# Nanobody mutations at the surface of RelE

RelE is a bacterial mRNA interferase, a toxin that halts translation by cleaving messenger RNA. The site considered here combines a strand near its N-terminus with neighboring helices, and the binder is a 125-residue nanobody.

Target sequence: MTYKLEFKKSALKEWEKLGSTLQQQFKKKLIERLENPHVPASKLSGADNMYKIKLRQSGYRLVYKVEDDVIIVTVLAVGKRERSDVYRKAMKRR

Starting nanobody: EVQLVESGGGVVQPGRSLRLSCAASGFSLSNHAMHWVRQAPGKGLEWIGNIDGLGKINYNPSLKSLVTISRDDSTNTLYLQMNSLRAEDTAIYYCARDKSMTGSEPPGLSDFDYWGKGTLVTVSS

Predicted structure:
Amino acid sequence: MTYKLEFKKSALKEWEKLGSTLQQQFKKKLIERLENPHVPASKLSGADNMYKIKLRQSGYRLVYKVEDDVIIVTVLAVGKRERSDVYRKAMKRR
Amino acid sequence: EVQLVESGGGVVQPGRSLRLSCAASGFSLSNHAMHWVRQAPGKGLEWIGNIDGLGKINYNPSLKSLVTISRDDSTNTLYLQMNSLRAEDTAIYYCARDKSMTGSEPPGLSDFDYWGKGTLVTVSS
Repeated sequence: MTYKLEFKKSALKEWEKLGSTLQQQFKKKLIERLENPHVPASKLSGADNMYKIKLRQSGYRLVYKVEDDVIIVTVLAVGKRERSDVYRKAMKRR
Repeated sequence: EVQLVESGGGVVQPGRSLRLSCAASGFSLSNHAMHWVRQAPGKGLEWIGNIDGLGKINYNPSLKSLVTISRDDSTNTLYLQMNSLRAEDTAIYYCARDKSMTGSEPPGLSDFDYWGKGTLVTVSS
């Protein structure tokens, strides 16, 4: 079962600021996550339906939520891990 | 400002091929599912297919053997290649932007936030 991928408007703006290399790296991981979006090792504490994707070399993070009833994955935030900004933004946008 | 402009339509003989273009401005095609839709005279809208932001291409099963969708990110242009054209392929051809990166198959009308003006293809001997 393949989930539909959407972006919050603010997350899309962050995504558009990424270079094409980072976008391609995230897209490869997103393709995998859309088939199986519930990844226990990537789950955010304090939220039952939110998960992260890490790009270890660049330090970038992407946070998404999963809505199984409508079969949608929504990207909530994209950014560097430093300053915890990406996770705080994702929790606010959920 | 988001704009979609189709081109490449015209009068063609049956059995020939035609490539339509959709030039996009104001956004990157790679961040949205992009659809081709056509409307034959006196008929409703028929979904042809899409290419999503992840690069997956999907076709209406009834048209799959006749069409190829592609995208050129460097020129921000969407293409529809049509082969072995028939009289029933006469239609106005539209490109449409999906609100989301992956889109639905088939989409509903509420999934589209921007449409092109359309380009007319007439298949006639």

Numbering runs sequentially along each chain, with no antibody scheme applied. All structures and binding effects described here are computed, not measured.

RelE's strand runs from Lys4 through Phe7, and its helices supply residues including Trp15, Lys27, Ile31 and Leu34. The nanobody meets the strand with its CDR3 loop, while CDR1 and CDR2 mainly face the helices. Each round starts from the working design, the best variant so far.

## Round 1: Met101Lys and Thr102Val

In CDR3, Met101 forms a backbone-to-backbone hydrogen bond with RelE Leu5 and rests against Leu5 and Phe7. Its neighbor Thr102 also touches Leu5 and hydrogen-bonds to its backbone. The pair of mutations is predicted to be strongly unfavorable for binding.

No reliable binding geometry emerges. Lysine brings charge to a hydrophobic patch and valine removes a hydroxyl, so either could be responsible.

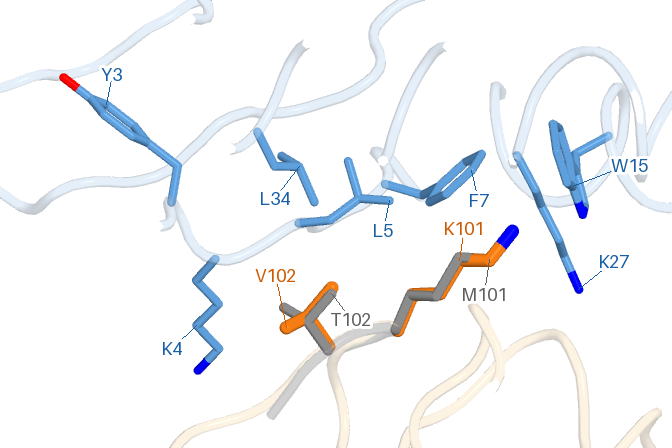
Met101Lys and Thr102Val laid onto the earlier pose near RelE Leu5 and Phe7, with old side chains gray, new ones orange and target residues blue. These views use one predicted model apiece and draw its polar contacts as dashes; the text goes by what most predictions agree on, which may be fewer bonds.

## Round 2: Met101Leu and Glu105Gly

Met101, which lies on RelE Leu5 and Phe7, becomes leucine, while Glu105, a CDR3 residue with no lasting target contact, becomes glycine. In this variant, the binder's modelled hold on RelE is weaker.

Its placement is uncertain. Branched leucine may fit less well than methionine, or glycine may loosen the loop; the two effects cannot be separated.

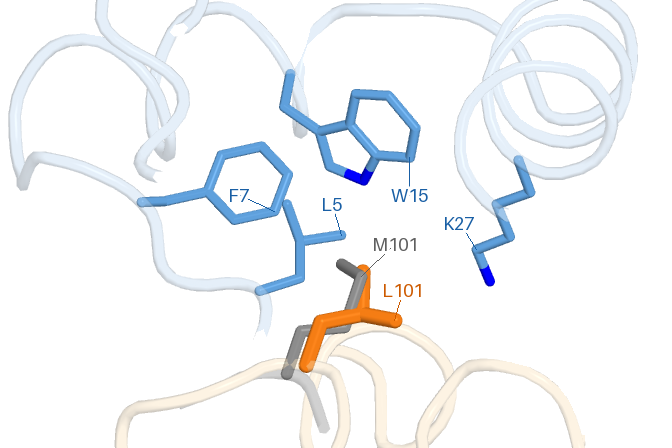
Met101Leu beside RelE Leu5, Phe7, Trp15 and Lys27.

## Round 3: Asp111Tyr

Asp111 in CDR3 forms a salt bridge with RelE Lys4. Predicted affinity for the Asp111Tyr variant stays about the same, and the working design keeps aspartate.

Tyrosine gives up the bridge and finds no steady partner. This suggests the charge pair contributes little overall, as is common when water competes for both groups.

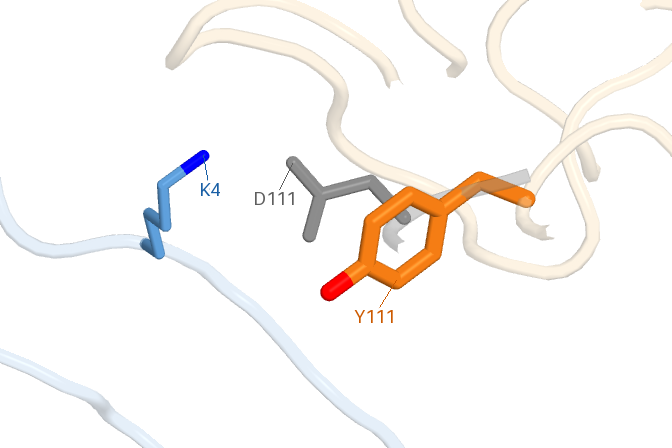
Asp111Tyr with RelE Lys4.

## Round 4: Asn31Leu and Leu54Phe

Asn31 in CDR1 hydrogen-bonds to RelE Trp15, and Leu54 in CDR2 sits against RelE Leu5, Lys27 and Ile31. Together, these mutations push predicted binding sharply downward.

The variant cannot be placed with confidence. Leucine's side chain cannot replace the hydrogen bond to Trp15, which is a plausible cause, but the phenylalanine's share is unknown.

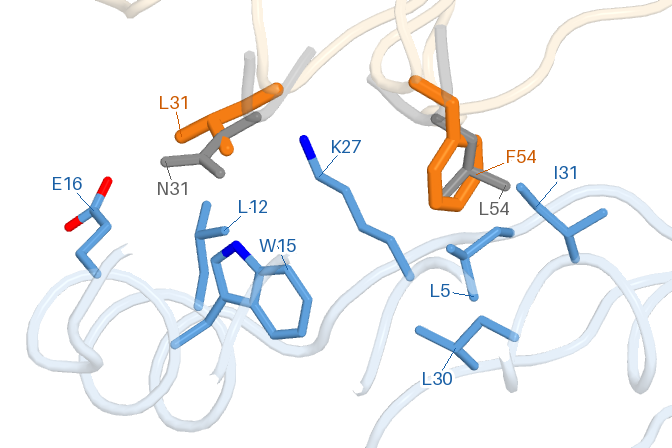
Asn31Leu and Leu54Phe among RelE Leu5, Trp15, Lys27 and Ile31.

## Round 5: Met101Ile

Here Met101 changes alone, at its contact with RelE Leu5 and Phe7. Versus the working design, the Met101Ile variant is predicted to be the weaker binder.

No dependable pose results. Isoleucine is also hydrophobic, so shape seems to matter: branching next to the backbone may suit this spot less well than methionine's long, flexible chain.

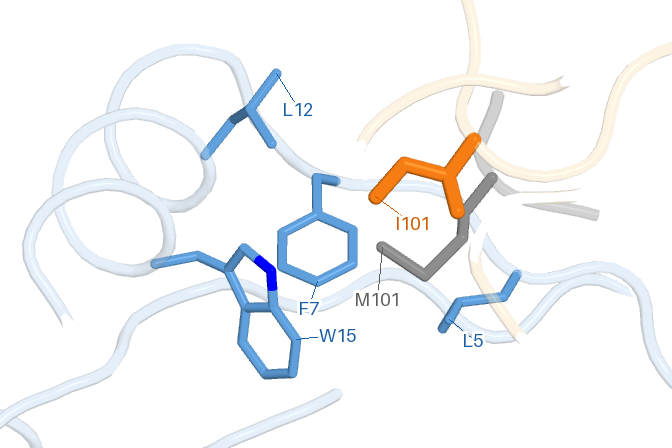
Met101Ile near RelE Leu5, Phe7, Leu12 and Trp15.

## Round 6: Met101Asp

Aspartate now replaces the same methionine over RelE Leu5 and Phe7. This variant is expected to bind far more weakly than the working design, which is still the starting sequence.

Its contacts cannot be assigned reliably. A short, charged side chain probably forfeits the hydrophobic packing and is costly to strip of water.

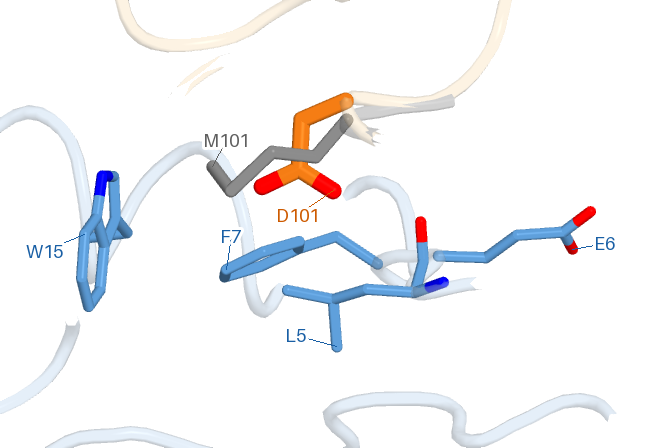
Met101Asp superimposed on the earlier pose, with RelE Leu5, Glu6, Phe7 and Trp15.

## Round 7: Leu29Ile and Ser30Asn

In CDR1, Leu29 has no persistent target contact, while Ser30 hydrogen-bonds through its backbone to RelE Lys27. The computed effect on binding is favorable, and both mutations enter the working design.

Asn30 keeps the backbone bond, and Ile29 still has no steady partner on RelE. The contacts therefore do not explain the gain, though either mutation might help settle the loop.

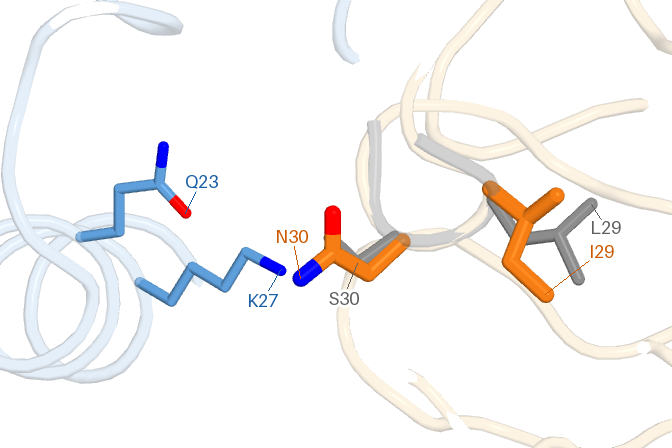
Leu29Ile and Ser30Asn with RelE Gln23 and Lys27.

## Round 8: Leu54Ile

The binder's Leu54 spans RelE Leu5, Lys27 and Ile31. In the Leu54Ile variant, the predicted hold on the target is weaker.

Isoleucine retains only the Ile31 contact. Moving the branch toward the backbone apparently keeps the side chain from bridging helix and strand.

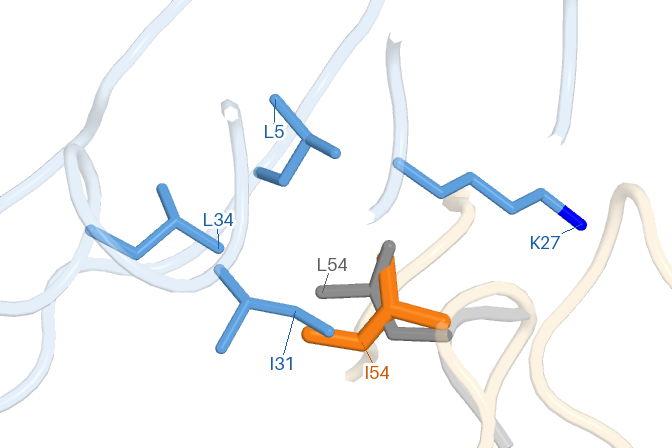
Leu54Ile alongside RelE Leu5, Lys27, Ile31 and Leu34.

## Round 9: Gly103Pro

Gly103 in CDR3 only grazes RelE Lys4. Predicted affinity for the Gly103Pro variant goes down.

Proline makes the same marginal contact, so the interface offers no clear explanation. Its ring may restrict a backbone that needs glycine's freedom to position Met101 and Thr102.

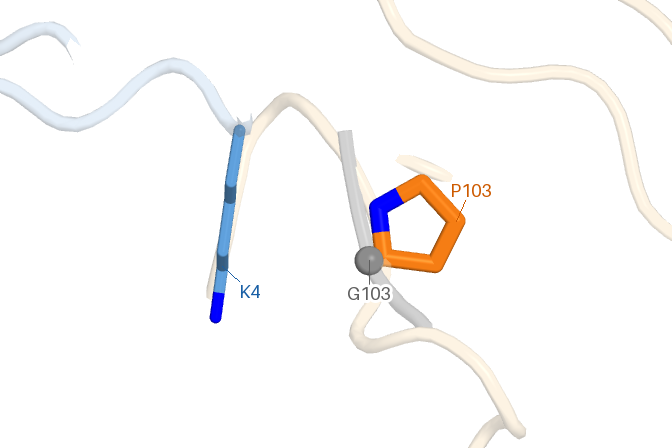
Gly103Pro next to RelE Lys4.

## Round 10: Asn30Tyr and Leu54Gln

The binder's Asn30 bonds through its backbone to RelE Lys27, and Leu54 leans on that lysine as well as Leu5 and Ile31. These mutations drive modelled binding steeply downward.

The complex has no well-defined arrangement. Glutamine's polar amide probably suits the hydrophobic patch poorly, although the bulky tyrosine could also disturb CDR1.

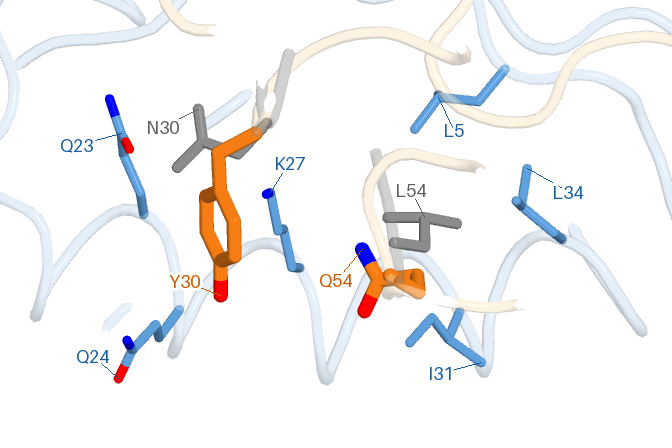
Asn30Tyr and Leu54Gln near RelE Leu5, Gln23, Lys27 and Ile31.

## Round 11: Leu54Asp

Aspartate takes the place of Leu54 against RelE Leu5, Lys27 and Ile31. Compared with the working design, this variant is predicted to be much the weaker binder.

No trustworthy pose is obtained. Lys27 might look like a partner for an acid, but the surface here is largely nonpolar, and burying a carboxylate likely costs more than any charge pairing returns.

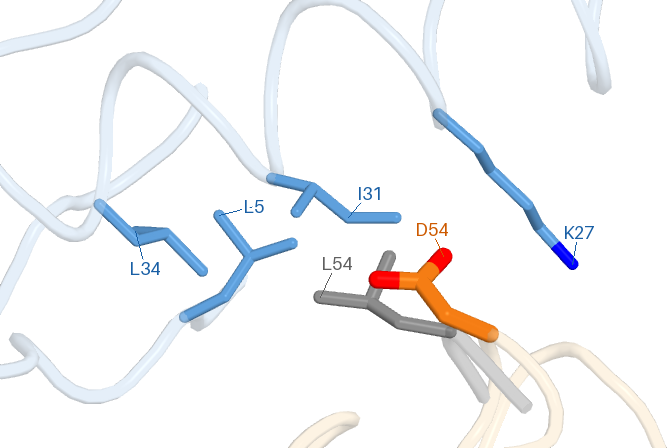
Leu54Asp overlaid on the earlier pose, with RelE Leu5, Lys27, Ile31 and Leu34.

## Round 12: Asn31Met and Ser100Glu

In the working design, Asn31 hydrogen-bonds to RelE Trp15, and Ser100 in CDR3 to RelE Glu6. The double mutant is expected to show far weaker binding.

Its orientation on RelE is unresolved. Methionine removes the amide at position 31, and glutamate would put negative charge near Glu6; either or both may account for the loss.

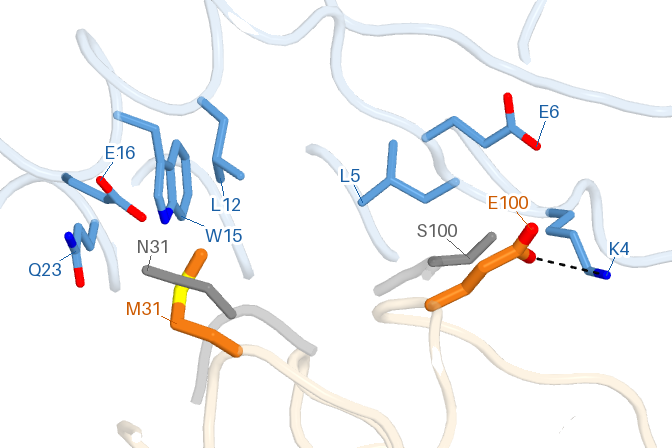
Asn31Met and Ser100Glu with RelE Lys4, Glu6, Trp15 and Glu16.

## Round 13: Leu54Trp

Tryptophan replaces Leu54 at its contact with RelE Leu5, Lys27 and Ile31. The predicted effect is strongly favorable, and Leu54Trp joins the working design.

Trp54 keeps those contacts, reaches RelE Leu34 and hydrogen-bonds to the backbone of Lys27. The indole probably succeeds by covering more hydrophobic surface while offering its NH to a carbonyl. CDR3 gains contacts too, with Met101 now touching RelE Lys27 and Thr102 touching Lys4, which suggests a closer overall fit.

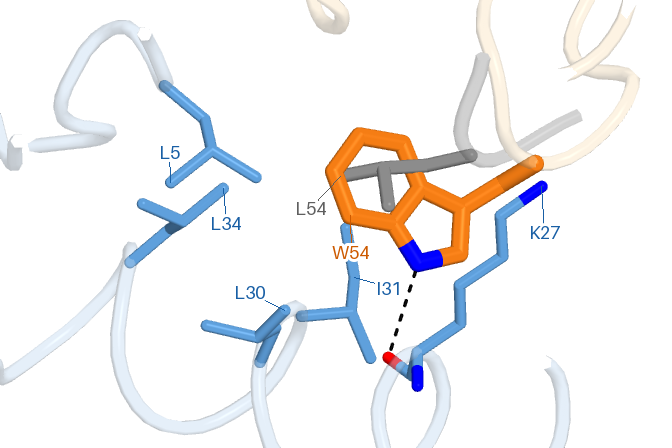
Leu54Trp among RelE Leu5, Lys27, Leu30, Ile31 and Leu34.

## Round 14: Thr102Met

The binder's Thr102 now lies against RelE Lys4 and Leu5 and hydrogen-bonds to the Leu5 backbone. With Thr102Met, the computed hold on RelE is far weaker.

The new contacts are uncertain. Methionine is longer and lacks a hydroxyl, so the position seems to need a compact side chain that can bond to the strand.

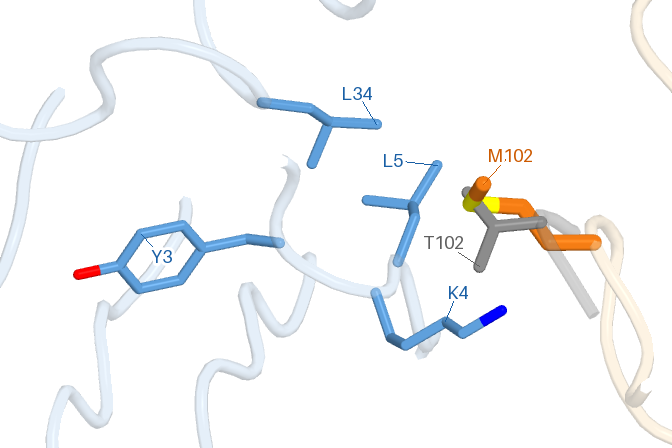
Thr102Met beside RelE Tyr3, Lys4, Leu5 and Leu34.

## Round 15: Ser100Pro and Thr102Pro

Ser100 and Thr102 flank Met101 and both touch RelE Lys4 in the working design, with Thr102 also engaging Leu5. Predicted affinity for the double proline variant falls a long way.

No convincing complex emerges. The prolines remove hydroxyls and backbone NH groups and constrain the chain, which plausibly disrupts pairing with the RelE strand. Neither can be blamed individually.

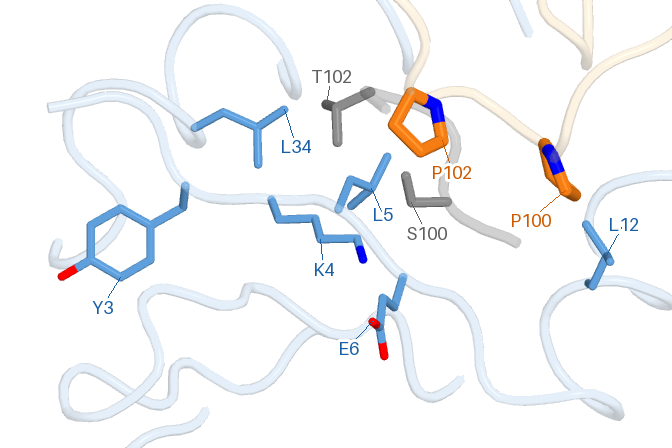
Ser100Pro and Thr102Pro along RelE Tyr3, Lys4, Leu5 and Glu6.

## Round 16: His32Ile and Ser100Asn

His32 in CDR1 just brushes RelE Leu12, while Ser100 rests on RelE Lys4. This variant is expected to bind much more weakly than the working design.

Without a reliable pose, the cause remains open. Asparagine may crowd the strand, or His32 may support the loops in a way isoleucine cannot.

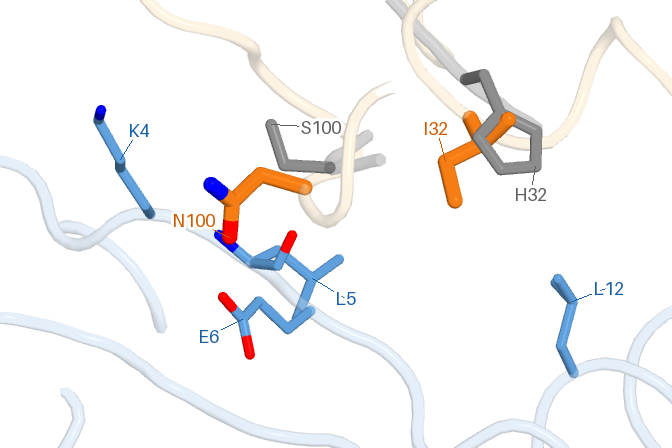
His32Ile and Ser100Asn with RelE Lys4, Leu5, Glu6 and Leu12.

## The final design: Leu29Ile, Ser30Asn and Leu54Trp

The best variant overall is the one from round 13. It is predicted to bind far better than the starting nanobody, and its interface is modelled with moderate confidence.

Final sequence: EVQLVESGGGVVQPGRSLRLSCAASGFSINNHAMHWVRQAPGKGLEWIGNIDGWGKINYNPSLKSLVTISRDDSTNTLYLQMNSLRAEDTAIYYCARDKSMTGSEPPGLSDFDYWGKGTLVTVSS

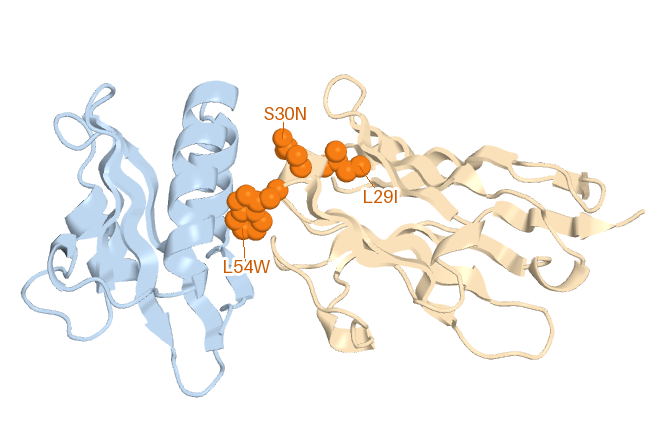
The whole final complex, with RelE pale blue, the nanobody pale orange and the side chains of Ile29, Asn30 and Trp54 as orange spheres.

## What RelE wants from a binder

The predictions favor hydrophobic anchors at binder positions 54 and 101. Tryptophan does best at 54, reaching from RelE Leu5 to Leu34 and bonding to the Lys27 backbone. Methionine does best at 101, where its backbone pairs with RelE Leu5 and, in the final design, it contacts Leu5, Phe7, Trp15 and Lys27. At both positions, isoleucine lowers predicted binding and aspartate lowers it greatly.

Around these anchors, the predictions favor compact polar residues. The case is clearest for Thr102 against the RelE strand. Ser100, and Asn31 with its bond to RelE Trp15, also look worth keeping, though they change only in double mutants. Ile29 and Asn30 are favored as a pair, and the backbones of Asn30 and Gly53 hold RelE Lys27.

The changes to avoid, on this computed evidence, are charge or branching near the backbone at the anchors, a long nonpolar side chain at 102, and proline in the stretch of CDR3 that follows the strand. The salt bridge from Asp111 appears more negotiable than the close packing and hydrogen bonds around RelE Leu5 and Lys27.